The binder covered a mostly helical surface on a PRD domain-containing protein from Clostridium. Exposed methionines, leucines and phenylalanines made much of that surface greasy, with histidines near its middle and glutamates along its edges. The binder, a minibinder of 92 residues, laid two helices and their connecting loop across it.

Target sequence: MDLTLRLNILRDAGQIDDEIHGNLLKIIDIVKEKWGIELTEENGAMFITHMSIALKRIKENNIVEPMEDFLYEGLKKEKDFEKSEEMVNTFVQEISISIPEEEKSFIVMHLCTLLSL

Starting binder sequence: SEEEEELLDEIKEDMMKNKRLLMKVARRVAEYADLDEEIRRRLERRVNREFADYRKQFFKALKRHLRRRNRRDLEDDDRDRDRRRRDRDRDD

Predicted starting complex, target first:
């Protein structure tokens, strides 16, 4: 199984649309091109699936509760926080879906998890 | 079907590895922030809830995908069987 197959499965099942599917493929390419990180099922399945669900929520205007400020202060102490935050800010500029701040914090946490592999 | 079971088991194992790592990060974040127990438990519950949603949604989609692929395979087999039956009738 690879991430492209995962994304095709989610789209074919109707859980993501063509826009989300294309944006996620673009994110996979950006991560490889800009940071030299090859996303695979082993390191990236949860991140990509989280992004799928988050982008669908965003398109449906279902905004989640934000991460508490205390939690975000703790997240800033993660080894890979700055890189993860930079990655999210890059994704936002390259994709067609506007990511609200409530979603960004949790995406950063997922990236910190991914990068700790 | 045996290949499908191996694929599903591999995916479950990978998802459990990723959940363990995400929970480890979440707990470390709570420790850095010196959070009280209630806030830490809320973060852990959110991680567990998101993982349960990920697992449910993806396996539902995967099972639908595998059923559709198996249905197409059965249709191809039925067409092949019908073709062999027609050839047999013509021959003799």
């Amino acid at each position: 199984m690879d991430l492209t197959l995962r994304l095709n499965i989610l789209r074919d099942a109707g859980q993501i649309d063509d826009e989300i599917h294309g944006n996620l493929l673009k994110i996979i390419d950006i991560v490889k091109e800009k940071w030299g990180i090859e996303l695979t099922e082993e390191n990236g399945a949860m991140f990509i699936t989280h992004m799928s669900i988050a982008l669908k929520r965003i398109k449906e205007n279902n905004i989640v509760e934000p991460m508490e400020d205390f939690l975000y202060e703790g997240l800033k102490k993660e080894k890979d926080f700055e890189k993860s935050e930079e990655m999210v800010n890059t994704f936002v500029q390259e994709i067609s879906i506007s990511i609200p701040e409530e979603e960004k914090s949790f995406i950063v946490m997922h990236l910190c998890t991914l990068l700790s592999l | 079907s045996e290949e499908e079971e191996e694929l599903l088991d591999e995916i479950k194992e990978d998802m459990m590895k990723n959940k363990r790592l995400l929970m480890k990060v979440a707990r470390r974040v709570a420790e850095y922030a010196d959070l009280d127990e209630e806030i830490r438990r809320r973060l852990e519950r959110r991680v567990n809830r998101e993982f349960a949603d990920y697992r449910k949604q993806f396996f539902k989609a995967l099972k639908r995908h595998l059923r559709r692929r198996n249905r197409r395979d059965l249709e191809d087999d039925d067409r092949d069987r019908d073709r062999r039956r027609r050839d047999r009738d013509r021959d003799d």

All structures and effects on binding described here were computed, not measured. Each variant was made from the running best and compared with it, and every swap was in the binder.

The first variant was R64→I, in the second helix, where the arginine lay against target A13 and hydrogen bonded to its backbone. Predicted binding was essentially unchanged, and the starting design remained the running best. Isoleucine kept the packing against A13 but could not supply the hydrogen bond, which suggested that this bond mattered little.

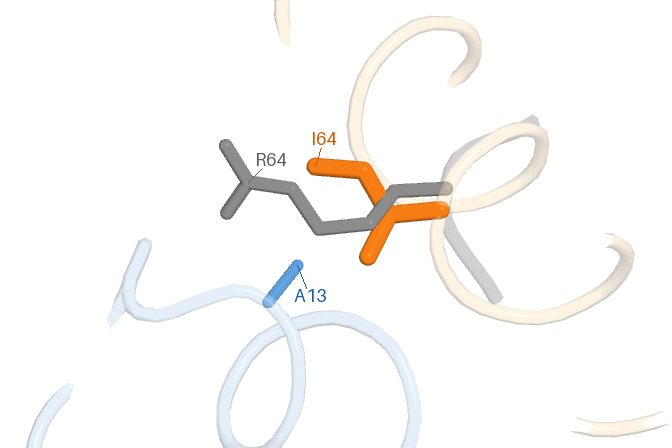
R64→I beside target A13, with the old side chain in gray, the new one in orange and target residues in blue. Dashes in these pictures mark polar contacts in a single prediction; only those that persist from model to model count as bonds in the text.

R46→K/A61→F changed two sites on the second helix. R46 rested on target F106 and hydrogen bonded to the backbone of target E65, while A61 only grazed target I9, L10, A13 and Q15. The variant ranked far worse, with no reliable bound arrangement. Lysine keeps the charge but lacks arginine's flat guanidinium group, and phenylalanine needs much more room than alanine, so either could have been responsible.

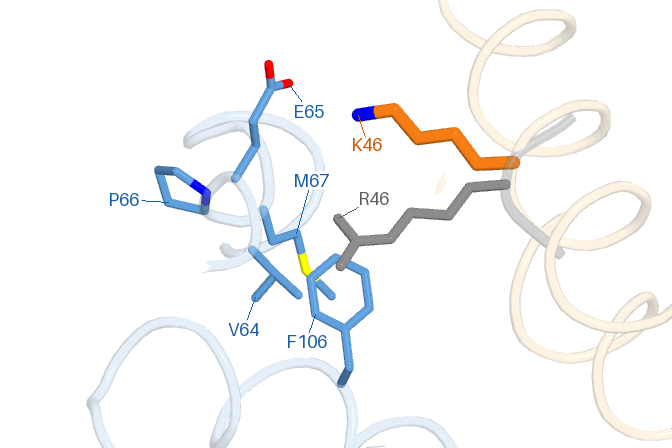
R46→K near target V64, E65, M67 and F106.

In L43→A/E50→D, also on the second helix, the leucine had packed against target L71, and the glutamate had lightly touched target H50, F106 and H110. The pair was predicted to impair binding severely, and the binder could not be placed with confidence. Both swaps shortened a side chain, perhaps leaving a hydrophobic gap or drawing the carboxylate away from the histidines.

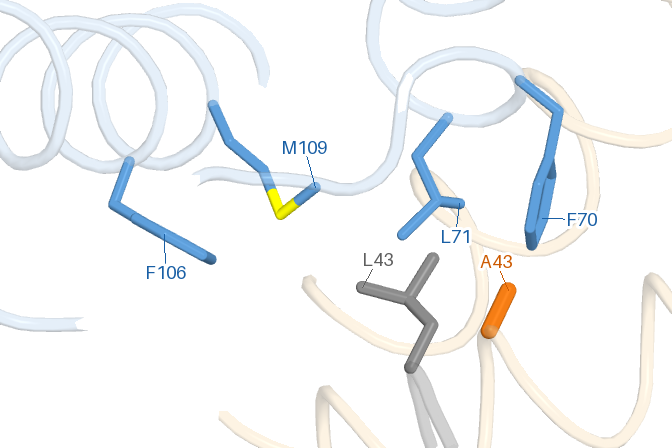
L43→A with target F70, L71, F106 and M109.

L22→S altered a first-helix leucine that sat among target M46, M109, H110 and T113. The modelled interaction got much weaker, and no dependable complex emerged. This swap stood alone, so the loss belonged to position 22. A small, polar serine probably could not fill the largely nonpolar space that leucine had occupied.

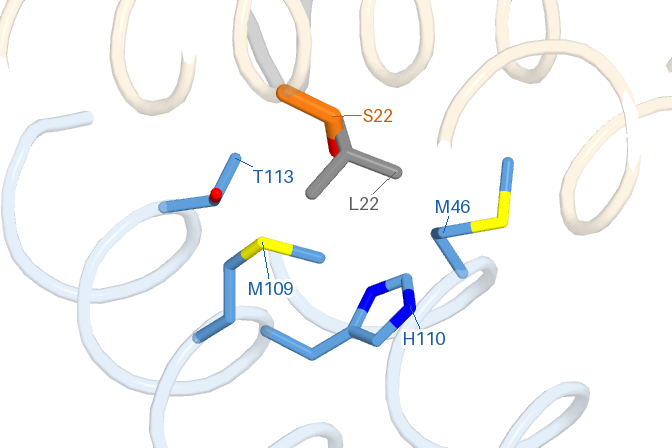
L22→S among target M46, M109, H110 and T113.

I11→L/R46→E combined a change of branching in the first helix, where I11 touched target M1, with a charge reversal at the arginine beside target E65 and F106. Predicted binding was sharply reduced, and the binder's position became uncertain. The reversal was the more drastic chemistry, although this pair could not separate the two effects.

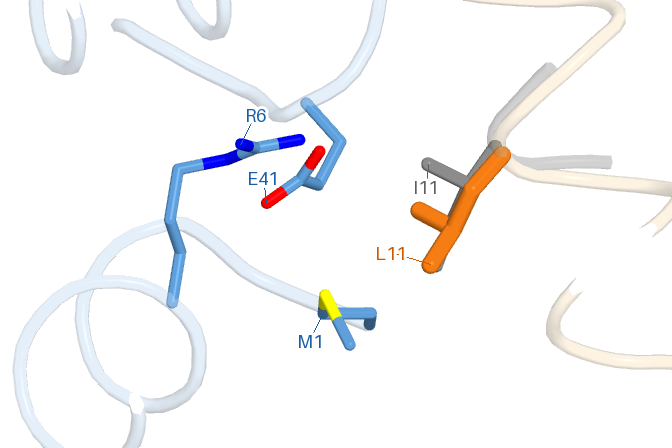
I11→L near target M1, R6 and E41.

Y32→F/L62→I made two conservative swaps. Y32, late in the first helix, lay against target G74, K77 and E78 and bonded to K77 through its own backbone. L62, in the second helix, touched target I9. This variant ranked worse and gave no trustworthy bound structure. The tyrosine hydroxyl may have suited its charged surroundings, or the β-branched isoleucine may have fitted the helix less well.

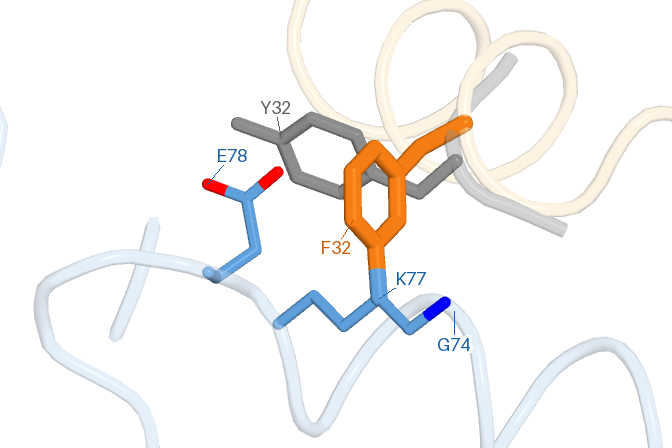
Y32→F alongside target G74, K77 and E78.

K19→L/R46→D replaced a first-helix lysine that hardly reached target M46, along with the arginine that met target E65 and F106. The modelled interaction weakened greatly, leaving no credible placement. Aspartate is short and negative, plausibly a poor match for a site between an aromatic ring and an acidic loop, but the share due to K19→L was unknown.

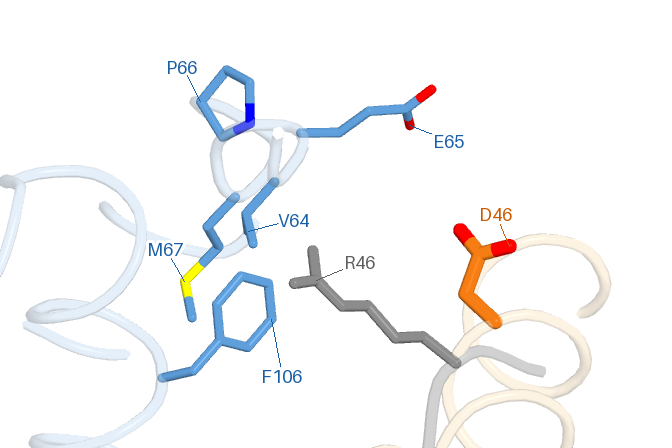
R46→D near target V64, E65, M67 and F106.

L21→V shortened a first-helix residue that touched target L117, at the end of that chain. Predicted binding stayed about level, and the swap was not kept. Valine still reached L117 and also met target T113, while binder L22 lost touch with target M46. This edge position apparently tolerated a smaller hydrophobic side chain.

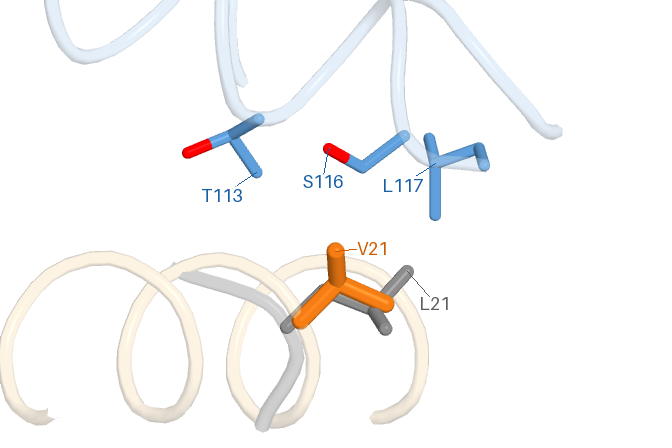
L21→V beside target T113, S116 and L117.

R46→E was then tested alone, replacing the arginine that leaned on target F106 and bonded to the backbone of target E65. It ranked far worse, with no well-defined complex, so the reversal was damaging even without I11→L. Glutamate cannot donate a hydrogen bond to a backbone carbonyl, and its charge was probably unwelcome so near E65.

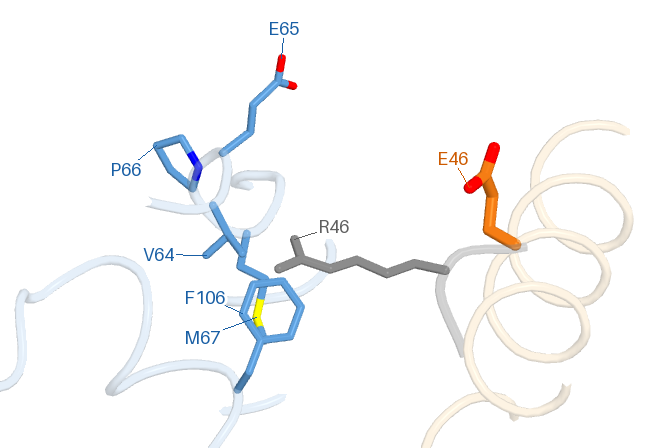
R46→E with target V64, E65, M67 and F106.

L22→W/A61→F introduced two aromatic rings, one for the leucine among target M46, M109, H110 and T113, the other for the alanine near target I9, L10, A13 and Q15. Predicted binding fell steeply, and the binder found no convincing position. Crowding at either site was a reasonable explanation, but the tryptophan could not be judged separately.

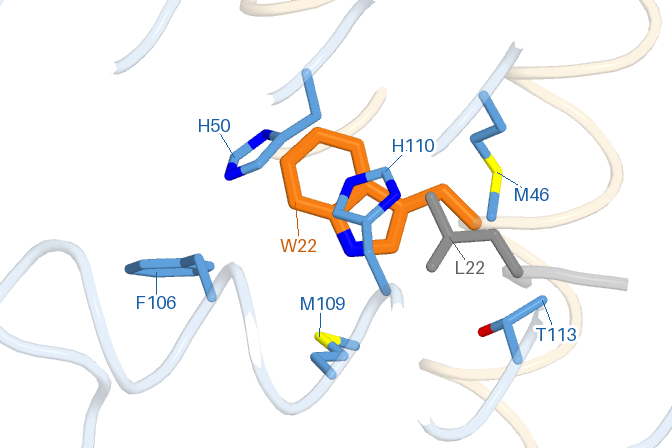
L22→W surrounded by target M46, H50, F106, M109, H110 and T113.

I11→M returned to the isoleucine whose only packing partner was target M1. The modelled interaction got stronger, and this variant became the running best. Methionine kept M1 and also reached target R6 and E41, probably because its side chain is longer and more flexible. Nearby, binder N18 gained a hydrogen bond to the backbone of target A45, although some contacts elsewhere were lost, including the bond from binder R46 to target E65.

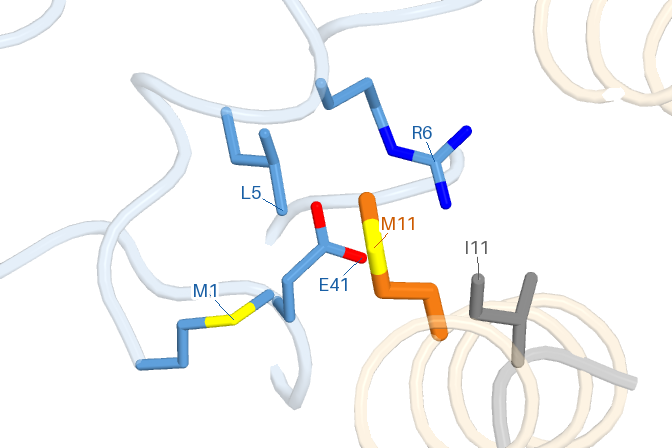
I11→M near target M1, L5, R6 and E41.

D14→Q/L35→W came next. D14, in the first helix, pressed against the like charges of target E41 and E42, and L35, in the loop, lay on target F70 and L71. The pair was predicted to improve binding and was carried forward. Glutamine hydrogen bonded to the backbone of E41, tryptophan packed against F70, and binder N18 lost its bonds to the target backbone. Relief of charge repulsion and a broader aromatic contact were both plausible causes, and neither swap was tested alone.

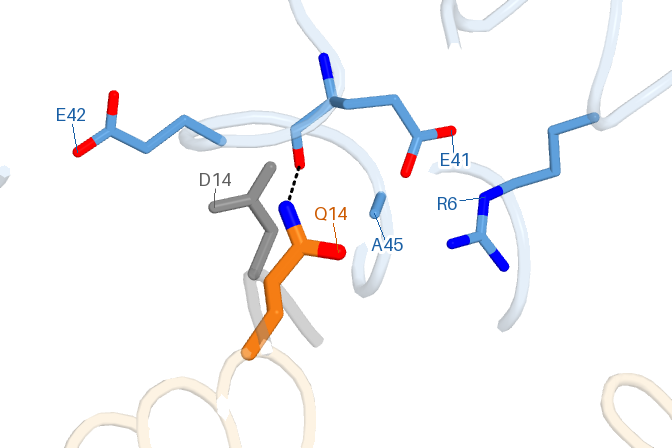
D14→Q beside target R6, E41, E42 and A45.

A33→Y/E50→T enlarged a first-helix alanine that skimmed target F70 and L71, and replaced a glutamate that by then hydrogen bonded to target H50 and H110. Predicted binding was greatly reduced, without a reliable structure to inspect. Threonine was probably too short to bridge the histidines, and tyrosine may have lacked room.

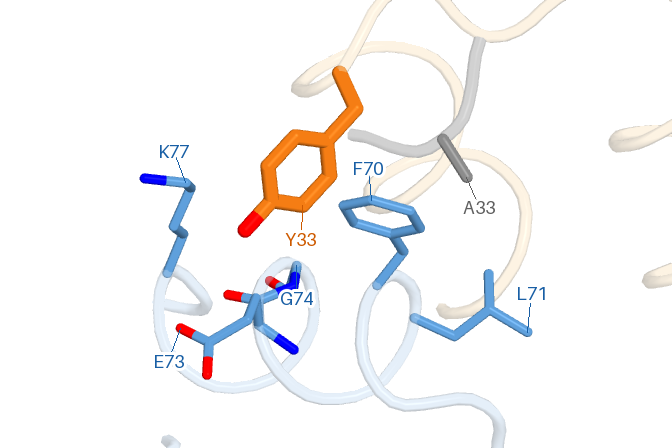
A33→Y near target F70, L71 and G74, with the variant laid onto the earlier design's pose.

In R28→H/L43→I, the first-helix arginine had formed a salt bridge with target E78, and the leucine had contacted target L71 and M109. The variant ranked far worse, and how it would sit on the target was unclear. Histidine is shorter than arginine and mostly neutral, so it was unlikely to preserve the salt bridge. Isoleucine could also have disturbed the packing by branching closer to the backbone.

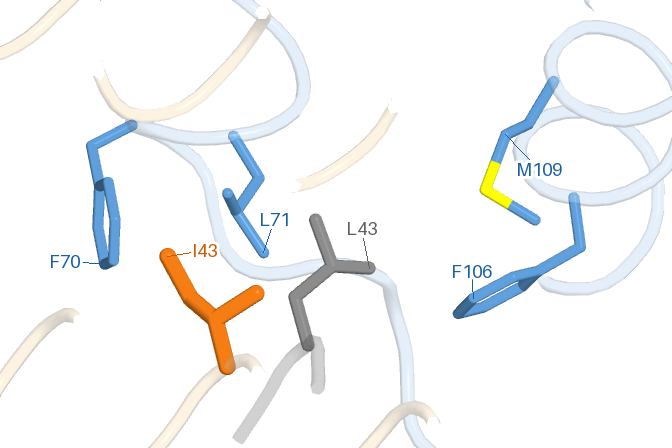
L43→I with target F70, L71, F106 and M109.

A61→F was next made by itself, at an alanine that now packed against target I9 and L10. The modelled interaction got far weaker. The ring touched target I9, A13 and Q15 but not L10, and distant hydrogen bonds disappeared, from binder Q14 to target E41 and from binder E50 to target H110. The extra bulk may have shifted the whole binder, which could also help explain the earlier pairs containing this swap.

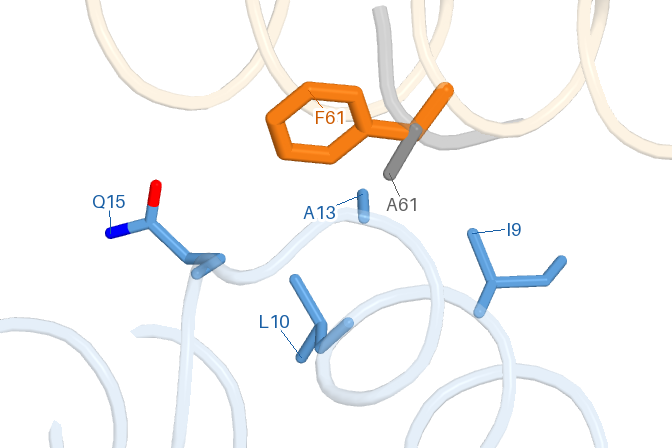
A61→F against target I9, L10, A13 and Q15.

A26→N changed a first-helix alanine in slight contact with target M109. This single swap was predicted to impair binding heavily, and no confident placement was found. So light a contact did not explain the size of the loss. Asparagine may have put a polar group into a tight nonpolar space, and it also favors helices less than alanine does.

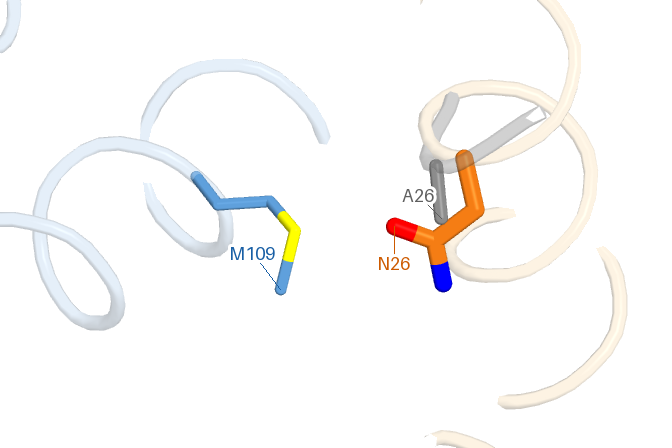
A26→N next to target M109.

L43→F/R46→K revisited two neighbors on the second helix. L43 contacted target L71 and M109, while R46 packed against target V64 and F106, again bonded to the backbone of target E65, and lay near the like charge of target R57. Predicted binding dropped markedly. Phenylalanine kept L71 but not M109, and lysine only brushed F106. Positive charge alone seemed unable to reproduce arginine's contacts, though the larger ring at 43 could equally have caused the drop.

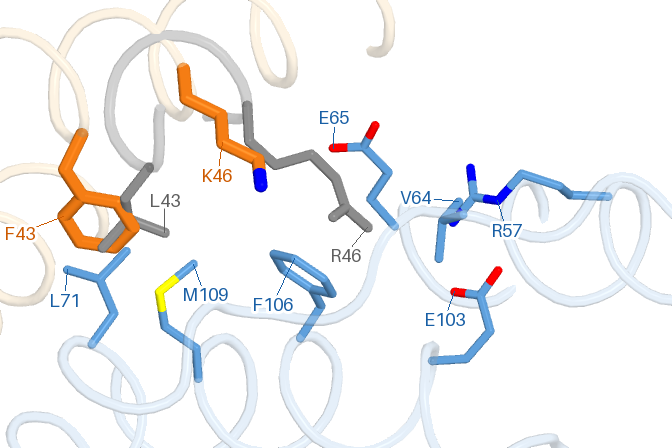
L43→F/R46→K among target R57, V64, E65, L71, F106 and M109.

I39→R/Y54→Q replaced two hydrophobic residues of the second helix with polar ones. I39 lay against target E68, F70 and L71, and Y54 against target M46 and T49. The variant ranked better and became the running best. Arginine kept the contact with F70, while glutamine kept M46 and T49, added target I53 and hydrogen bonded to the backbone of M46. That bond may have helped, as may a positive charge near the target's acidic loop, but their contributions were not separated.

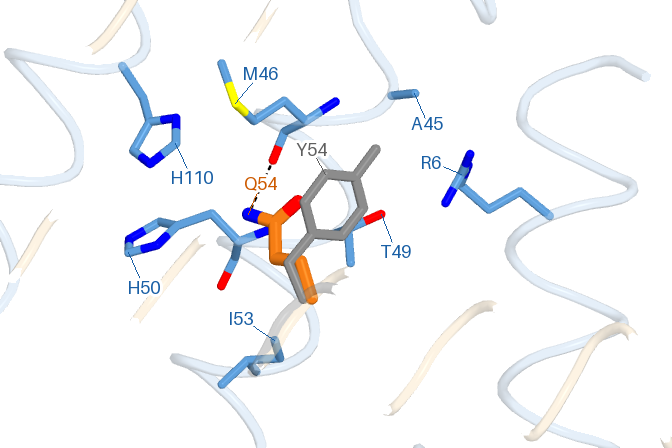
Y54→Q with target M46, T49, H50, I53 and H110.

This last variant was the best overall. It carried I11→M/D14→Q/L35→W/I39→R/Y54→Q, had a confidently modelled interface and ranked far better than the starting design.

Final binder sequence: SEEEEELLDEMKEQMMKNKRLLMKVARRVAEYADWDEERRRRLERRVNREFADQRKQFFKALKRHLRRRNRRDLEDDDRDRDRRRRDRDRDD

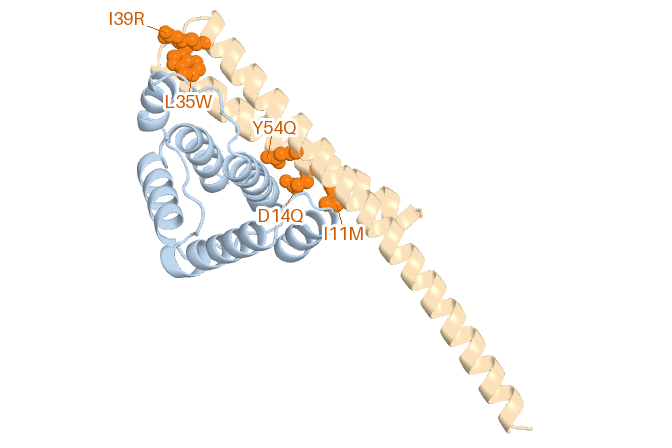
The final complex, with the target in pale blue, the binder in pale orange and the side chains that differ from the start as orange spheres.

For this target, the predictions favored a closely fitted hydrophobic center, with binder L22 among target M46, M109, H110 and T113, and binder A26 against target M109. They also favored arginine at binder position 46 beside target F106, a small residue at 61 against target I9, and a flexible methionine at 11 by target M1. The evidence was less direct for keeping binder L43 on target L71, binder E50 between target H50 and H110, and binder R28 and Y32 by target E78, since these were changed only in pairs. Likewise, a neutral glutamine at 14, tryptophan at 35 and arginine at 39 over target F70, and glutamine at 54 against target M46 were favored only in combination.

The predictions argued against serine at binder position 22, asparagine at 26, an acid at 46 and a bulky ring at 61. Positions 21 and 64 each accepted a smaller hydrophobic side chain with little change in predicted binding.